# Mutating a helical minibinder against a PepSY-like protein

The target is a PepSY-like domain-containing protein from Segetibacter sp.

Target sequence: MKNLLVLIVLSTTVVCCNEHELKEKDVPASVKEAFKKQFPEAKEVEWNNEEGKFEASYEQNDKEMSTVFSAAGVAEETEIEIKKEELPAAALTYISQNYKDEKIDETAKITKANGEINFEAEVKKTDLIFDANGNFLLSKDVKEEDKD

Starting binder sequence: QRRRRLLRRLRRIKRRIKRAQRRLAELRQQLASGQPSPAEQAEIQIAIRRIKKRLRELLRMYRRLARQLRQ

Predicted structure:
């Protein structure tokens, strides 16, 4: 009885979905080598499986950053915490016009492998996405959005 | 120390939530475009279900850690 219960618990924890935090040993050497080369000063590194890709979350120069790598070690997307003053002027205008007097809580710059840049700003419980020129693209509620 | 570690974990989980939401929106836009073949539509629907499950789990973790921060 005890041994069966232990096996069941272990099986359920192993089968848990893609959100499982990865040990460094579970990250391909090519990815770890690419990460160390590109971000040699990163600290507090945490790895996660992201739909078959490898996400590093880390701090560099006192900024929260994350990078999603292919299994081959190609950096596909890098996100960096920025200050709100680094948002494009058009994005700041959009926020001031549509969220008058609301505090901007968090902002980030997202760079994709093809060079595409997006900016992200959280205002209240809403996450706003802008293109490189500051044009509004979409908004999402940070809270639970899709109930099943 | 404990508080600082909790805040770091909360920020990283929130970042993962936001990225999952962006991916979900992209997949939904692909379906709405009408361009994917029926086989591609099936693959996109599987991906959407996976992301929604992941999003529920991330939100649950976030709420749990946020409660610990209020102690």
């Amino acid at each position: 009885m005890k041994n069966l219960l232990v096996l069941i618990v272990l099986s359920t924890t192993v089968v848990c979905c893609n959100e499982h935090e990865l040990k460094e040993k579970d990250v391909p050497a090519s990815v770890k080598e690419a990460f160390k080369k590109q971000f040699p000063e990163a600290k507090e590194v945490e790895w996660n499986n992201e739909e078959g890709k490898f996400e590093a979350s880390y701090e560099q120069n006192d900024k929260e950053m994350s990078t999603v790598f292919s299994a081959a070690g190609v950096a596909e997307e890098t996100e960096i915490e920025i200050k709100k003053e680094e948002l494009p002027a058009a994005a700041l205008t959009y926020i001031s016009q549509n969220y008058k007097d609301e505090k901007i809580d968090e902002t980030a710059k997202i760079t994709k492998a093809n060079g595409e840049i997006n900016f992200e700003a959280e205002v209240k419980k809403t996450d706003l996405i802008f293109d490189a020129n500051g044009n509004f693209l979409l908004s999402k509620d940070v809270k639970e959005e899709d109930k099943d | 120390q404990r508080r600082r570690r909790l805040l770091r974990r909360l920020r990283r989980i929130k970042r993962r939530i936001k990225r999952a939401q962006r991916r979900l929106a992209e997949l939904r836009q692909q379906l709405a475009s009408g361009q994917p073949s029926p086989a591609e539509q099936a693959e996109i629907q599987i991906a959407i279900r996976r992301i929604k499950k992941r999003l529920r789990e991330l939100l649950r973790m976030y709420r749990r850690l946020a409660r610990q921060l209020r102690q």

All structures, and all verdicts on whether a mutation strengthens, weakens or preserves binding, are computed rather than measured.

## Step 1: R16->K and R63->Y

Binder R16, in helix 1, forms salt bridges with target E46 and E55 and lies against N48. Binder R63, in helix 2, has no steady partner. If R16->K and R63->Y go ahead, the parent sequence is predicted to be by far the better binder. The variant docks differently, with K16 paired to target E81 and Y63 grazing target T13. Lysine may be unable to replace arginine's broad guanidinium group, although the tyrosine could also contribute.

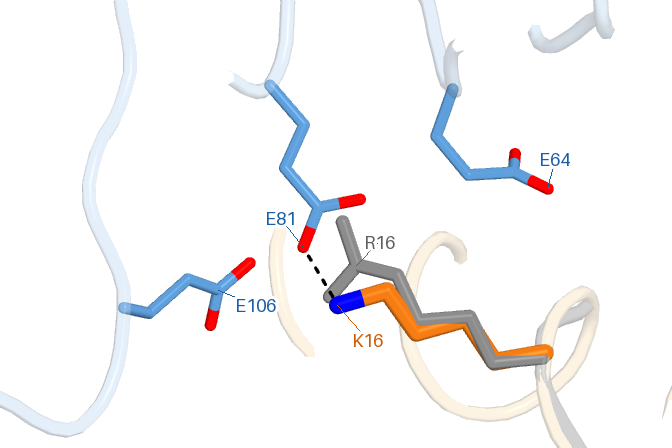
R16->K near target E64, E81 and E106, with the old binder laid onto the new pose (old side chain gray, new one orange, target residues blue). These views use one predicted model apiece and draw its polar contacts as dashes; the text follows the consensus of the predictions, so the two can differ.

## Step 2: Q21->N and A47->R

Binder Q21, in helix 1, touches target K140 and hydrogen-bonds to the backbone of D141, while binder A47, in helix 2, makes no lasting contact. Q21->N with A47->R is expected to improve binding, and the variant becomes the parent sequence. N21 keeps only the K140 contact, but R47 forms a salt bridge with target E51. Reaching this carboxylate plausibly outweighs the lost hydrogen bond, though neither mutation is tested alone.

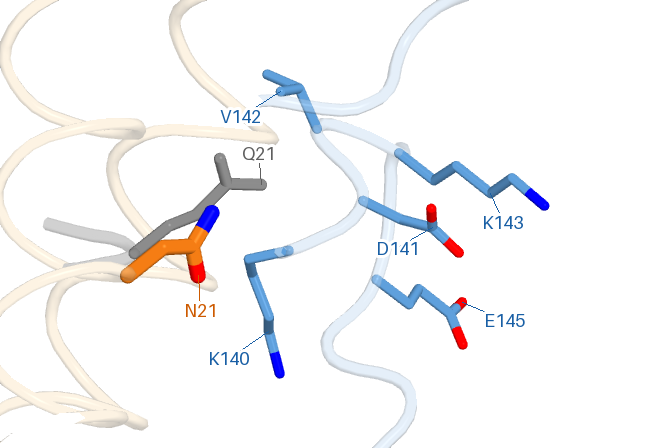
Q21->N beside target K140, D141 and V142.

## Step 3: K18->E and R63->Y

In helix 1, binder K18 pairs with target E106 and E122 and rests on D127 and V142. Binder R63 remains free. Predicted binding for the K18->E, R63->Y variant is far weaker than for the parent sequence, which stays. The variant cannot be placed reliably on the target. Repulsion between glutamate and the acidic cluster is a likely cause, but R63->Y, also present in step 1, cannot be cleared.

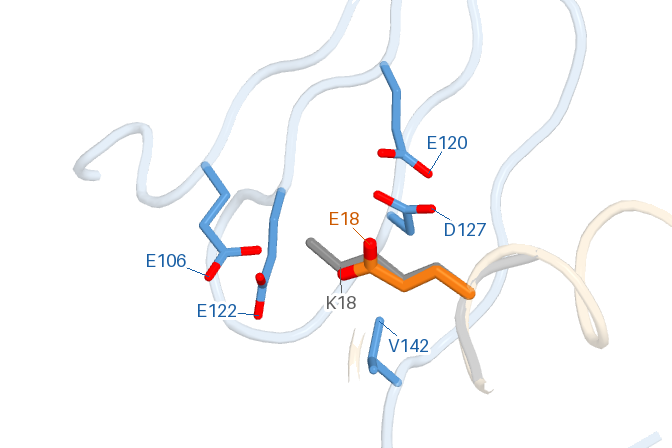
K18->E laid onto the parent's pose, among target E106, E120, E122 and D127.

## Step 4: M61->V and L65->V

In helix 2, binder M61 lies against target C17 and N18, and binder L65 has no stable contact. Think of M61->V with L65->V as neutral for predicted binding; neither is kept. V61 meets target C16 and E19 instead, and V65 stays free. One peripheral contact appears to substitute for another.

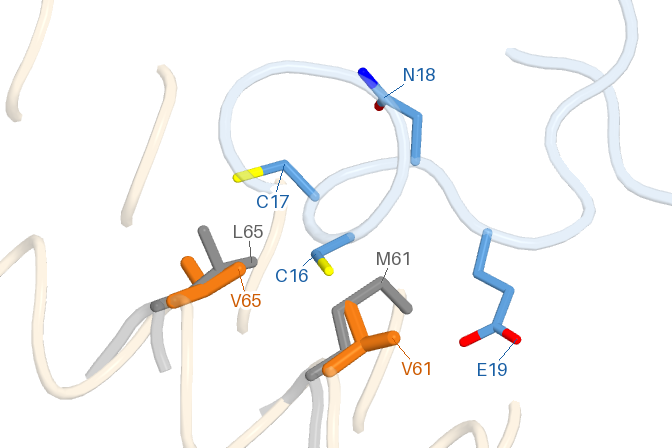
M61->V and L65->V, with target C16, C17, N18 and E19.

## Step 5: R12->K and L65->E

Binder R12, in helix 1, bridges target E46 and E64, touches S57 and hydrogen-bonds to the E44 backbone. Binder L65 has no partner. R12->K with L65->E is flagged for a large predicted loss of affinity and is dropped. K12 retains only the backbone bond, and E65 finds no steady contact. Lysine probably fills the site less well, and an added negative charge may be unwelcome near so acidic a target.

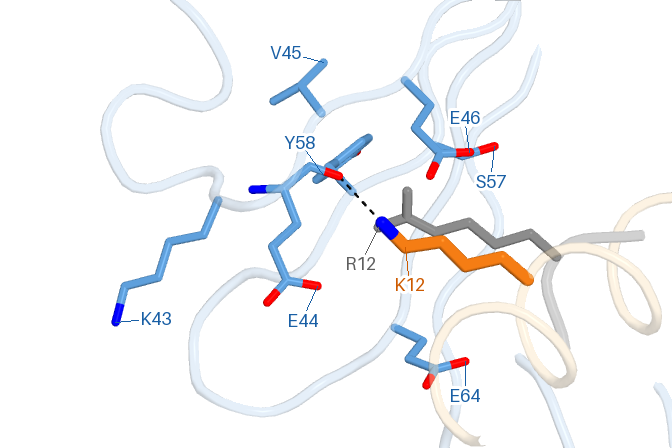
R12->K among target E44, E46, S57 and E64.

## Step 6: R12->T and R19->Y

Binder R12 has the contacts just described. Two turns along, R19 pairs with target E50, E55 and E79, hydrogen-bonds to S66 and touches V68. The prediction for R12->T with R19->Y points to a severe affinity loss, so the parent sequence stands. No trustworthy binding arrangement emerges. Removing both arginines probably strips helix 1 of much of its hold on the target's strands.

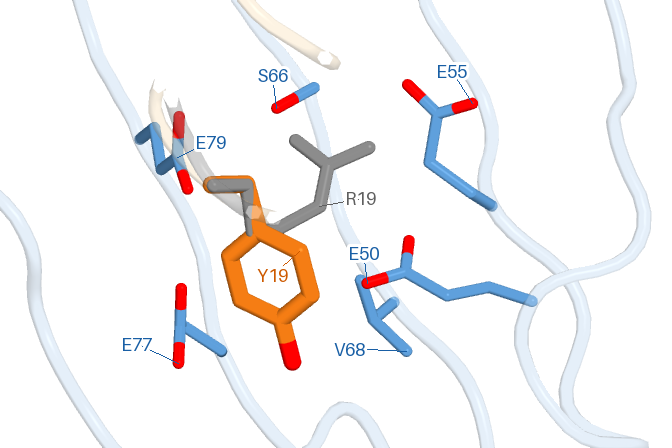
R19->Y laid onto the parent's pose, near target E50, E55, S66 and E79.

## Step 7: R15->M and L59->W

Binder R15, in helix 1, forms salt bridges with target E79 and E120, and binder L59, in helix 2, touches target E145. If R15->M and L59->W go ahead, the parent sequence is predicted to be outperformed, and both are carried forward. M15 lies against target M65 and E79, while W59 covers target V142, K143 and E144. Binder R63 gains a salt bridge to target E144, although binder R11 loses those to target E59 and E64. Broader nonpolar packing, at either site or both, may more than repay the lost charge pairs.

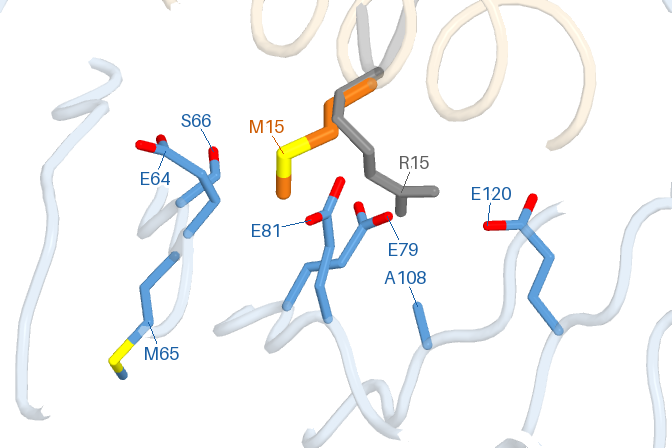
R15->M near target M65, E79 and E120.

## Step 8: R12->K and R47->S

Binder R12 now nestles among target E46, S57, Y58 and E64, pairing with the glutamates and bonding to the E44 and S57 backbones. Binder R47 only brushes target E51 in this model. R12->K with R47->S is expected to weaken binding and is not adopted. K12 keeps the backbone bonds and the E64 salt bridge but loses the E46 bridge and the packing against Y58 and E64. S47 still only brushes E51. As in step 5, lysine's poorer fit is a plausible cause.

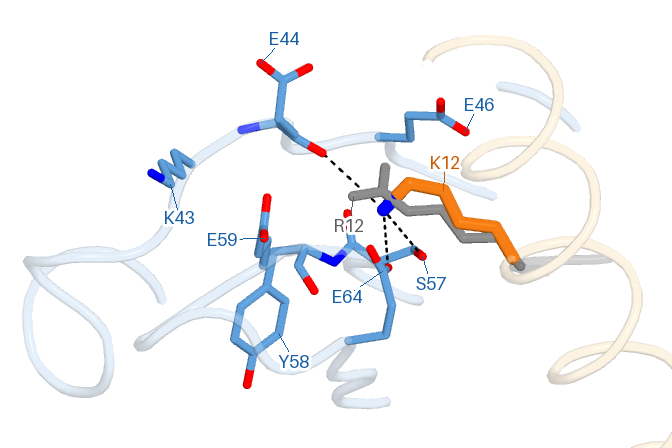
R12->K beside target E46, S57, Y58 and E64.

## Step 9: R54->Y and E57->I

In helix 2, binder R54 rests on target H20, and binder E57 skims target N18, E19 and H20. Modelled binding for the R54->Y, E57->I variant seems stronger than for the parent sequence, which it replaces. Y54 lies against target H20 and E50 and hydrogen-bonds to N48 and E50. I57 meets target N18, and binder K53 pairs with target E19. Tyrosine likely suits a site offering both packing and polar partners, while removing binder E57 may relieve repulsion from target E19.

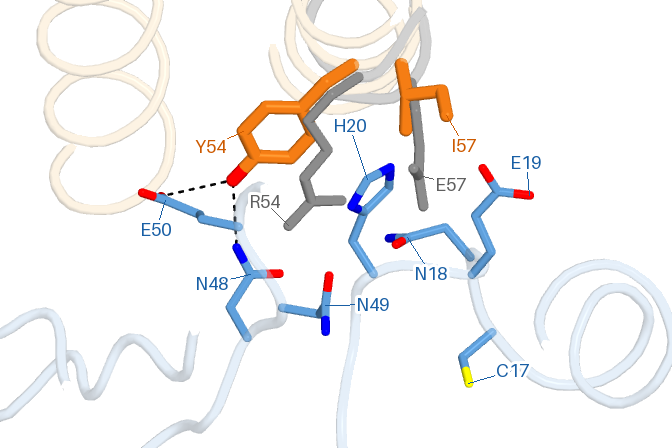
R54->Y and E57->I, with target N18, E19, H20, N48 and E50.

## Step 10: R12->F and Q68->M

Binder R12 holds the network described in step 8, whereas Q68, near the end of helix 2, has no regular partner. Think of R12->F with Q68->M as a neutral change in predicted binding; the parent sequence is retained. F12 gives up the salt bridges and hydrogen bonds yet still fits against target E46, S57, Y58 and E64. M68 stays free. A broad, flat side chain may matter more here than charge, which would also account for the lysine results.

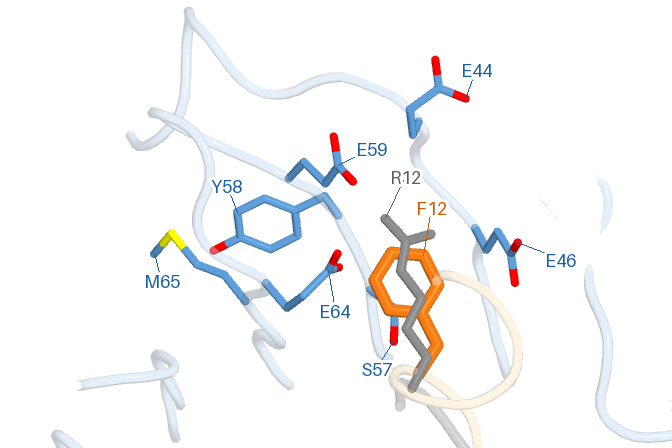
R12->F among target E46, S57, Y58 and E64.

## Step 11: I51->L and M61->I

In helix 2, binder I51 touches target E51, and binder M61 grazes target N18. With I51->L and M61->I, computed binding persists essentially unchanged, and neither is kept. L51 preserves the E51 contact and I61 settles against N18. These sites seem indifferent to the exact shape of an aliphatic side chain.

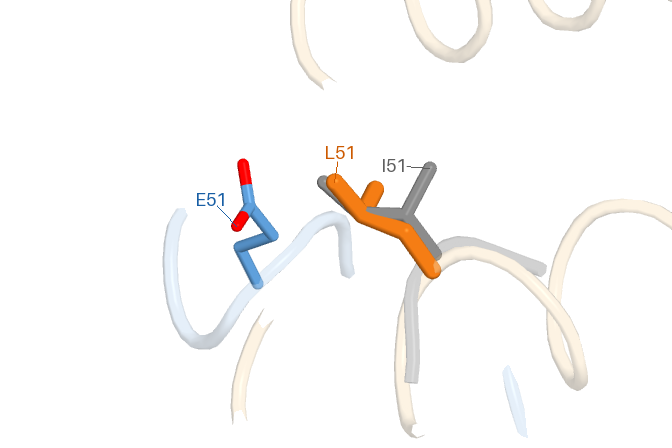
I51->L beside target E51.

## Step 12: R47->F and Y54->R

Binder R47 pairs with target E51, and binder Y54 engages target H20, N48 and E50. R47->F with Y54->R is flagged for a predicted affinity loss and is set aside. F47 merely leans on E51. R54 forms salt bridges with target E19, E50 and E51, but binder R16 loses its own with target E46 and E55. The new charge pairs apparently fail to repay the lost bridges and the tyrosine's hydrogen bonds.

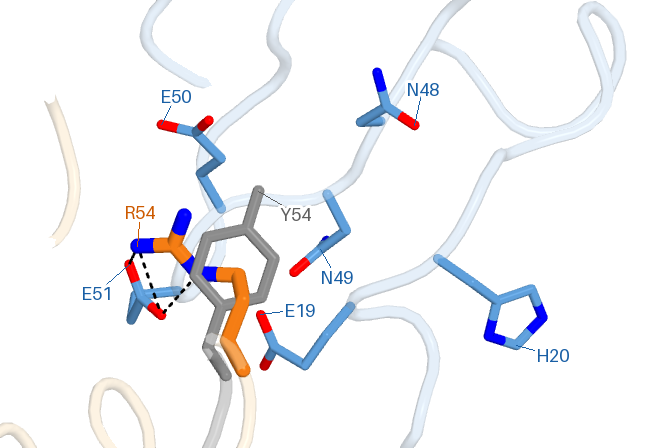
Y54->R near target E19, H20, N48, E50 and E51.

## Step 13: K18->R and R50->Q

Binder K18 bridges target E106 and E122 and touches E120 and D127. Binder R50, in helix 2, lacks a steady contact. If K18->R and R50->Q go ahead, the parent sequence is predicted to be roughly matched, so it stays. R18 pairs with target E79, E106 and E120, and Q50 remains free. This cluster seems to offer enough carboxylates to accommodate either cation.

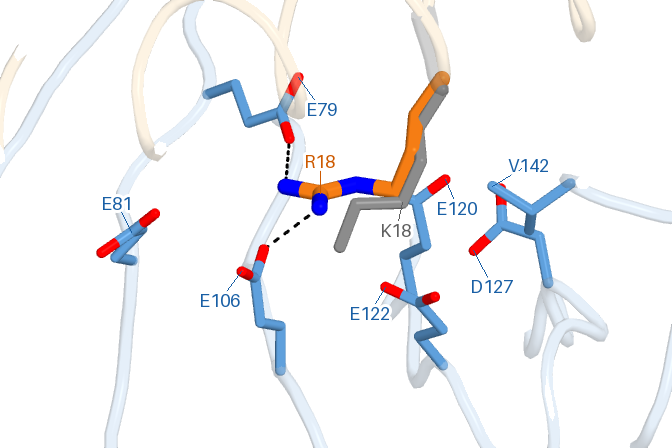
K18->R among target E79, E106, E120 and E122.

## Step 14: R19->K and Y54->E

Binder R19 links target E50, E55, E79 and S66, while binder Y54 engages target H20, N48 and E50. R19->K with Y54->E is expected to weaken binding, and both are discarded. K19 keeps the E50 and E55 salt bridges but loses E79 and S66. E54 makes only glancing contact with target C17. Lysine's smaller bonding capacity and a new acid near target glutamates could each be responsible.

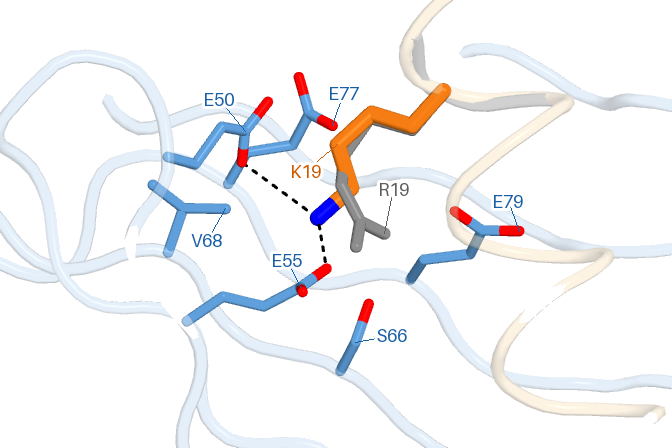
R19->K near target E50, E55, S66 and E79.

## Step 15: R12->F and R64->Q

Binder R12 sits among target E46, S57, Y58 and E64, and binder R64, in helix 2, has no lasting partner. Predicted binding for the R12->F, R64->Q variant seems level with that of the parent sequence, which is retained. F12 packs as in step 10, and Q64 stays free. Binder R8 and M15 again gain contacts with target E59 and S66 respectively, perhaps helping to offset the lost polar bonds.

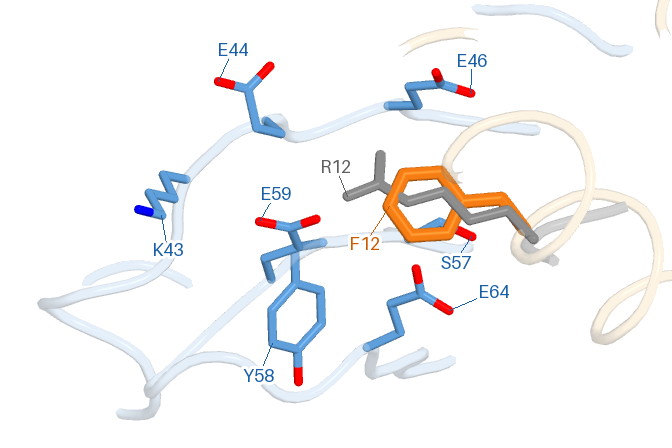
R12->F near target E46, S57, Y58, E59 and E64.

## Step 16: R12->F and M61->I

Binder R12 occupies the same site, and binder M61 lightly touches target N18. Think of R12->F with M61->I as leaving modelled binding about where it is; the pair is not carried forward. F12 repeats its packing, and I61 hardly reaches N18. Similar results with different companion mutations suggest that phenylalanine itself is tolerated.

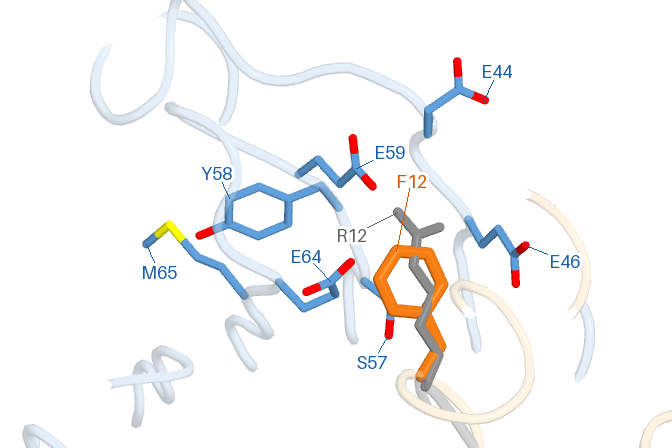
R12->F with target E44, E46, S57, Y58 and E64.

## Step 17: R16->T and M61->T

Binder R16 bridges target E46 and E55, touches N48 and hydrogen-bonds to S57, while binder M61 skims target N18. With R16->T and M61->T, predicted binding deteriorates, and the parent sequence stands. T16 hydrogen-bonds to target E55 and T61 to target N18, but the R16 salt bridges vanish, as do the hydrogen bonds of binder Y54. Together with step 1, this suggests that position 16 needs arginine's reach and branched head.

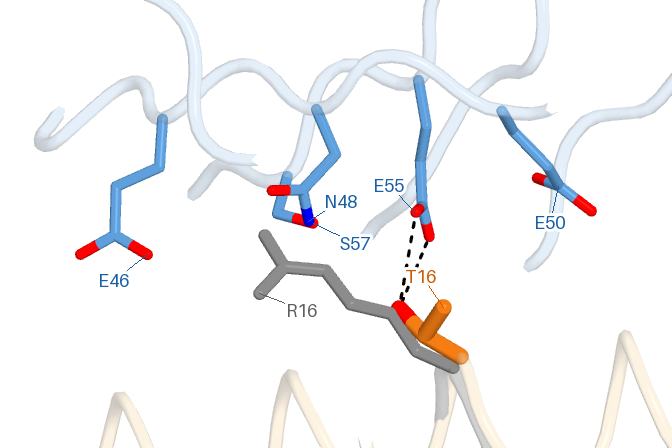
R16->T near target E46, N48, E55 and S57.

## What the predictions favor

The best design is that of step 9, which carries R15->M, Q21->N, A47->R, R54->Y, E57->I and L59->W and is predicted to bind far better than the start.

Final binder sequence: QRRRRLLRRLRRIKMRIKRANRRLAELRQQLASGQPSPAEQAEIQIRIRRIKKYLRILWRMYRRLARQLRQ

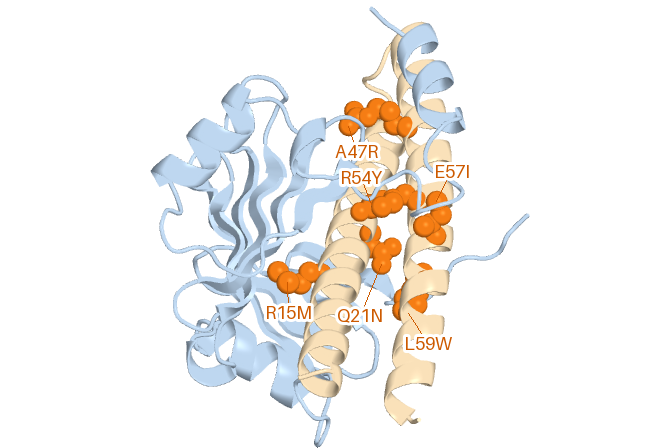
The final complex, with the target pale blue, the binder pale orange and side chains that differ from the start as orange spheres.

The predictions favor a positively charged helix 1 laid across the target's glutamate-rich strands. Arginine appears preferred at binder positions 16 and 19, and position 18 accepts lysine or arginine. Binder R8 and R22 also form salt bridges but are untested. Position 12 seems to need a large side chain with a flat end, either arginine or phenylalanine.

Around this core, the favored binder adds packing through M15, I57 and W59, packing with hydrogen bonds through Y54, and a salt bridge through R47. Each arrives with a second mutation, so individual shares are uncertain. Binder positions 51 and 61 tolerate aliphatic swaps, and 50, 64 and 68 appear to matter little.

Although also drawn from paired mutations, the predictions argue against acids at binder positions 18 and 54, lysine or threonine at 12 and 16, and replacing R19 or Y54, even with a residue that makes salt bridges of its own.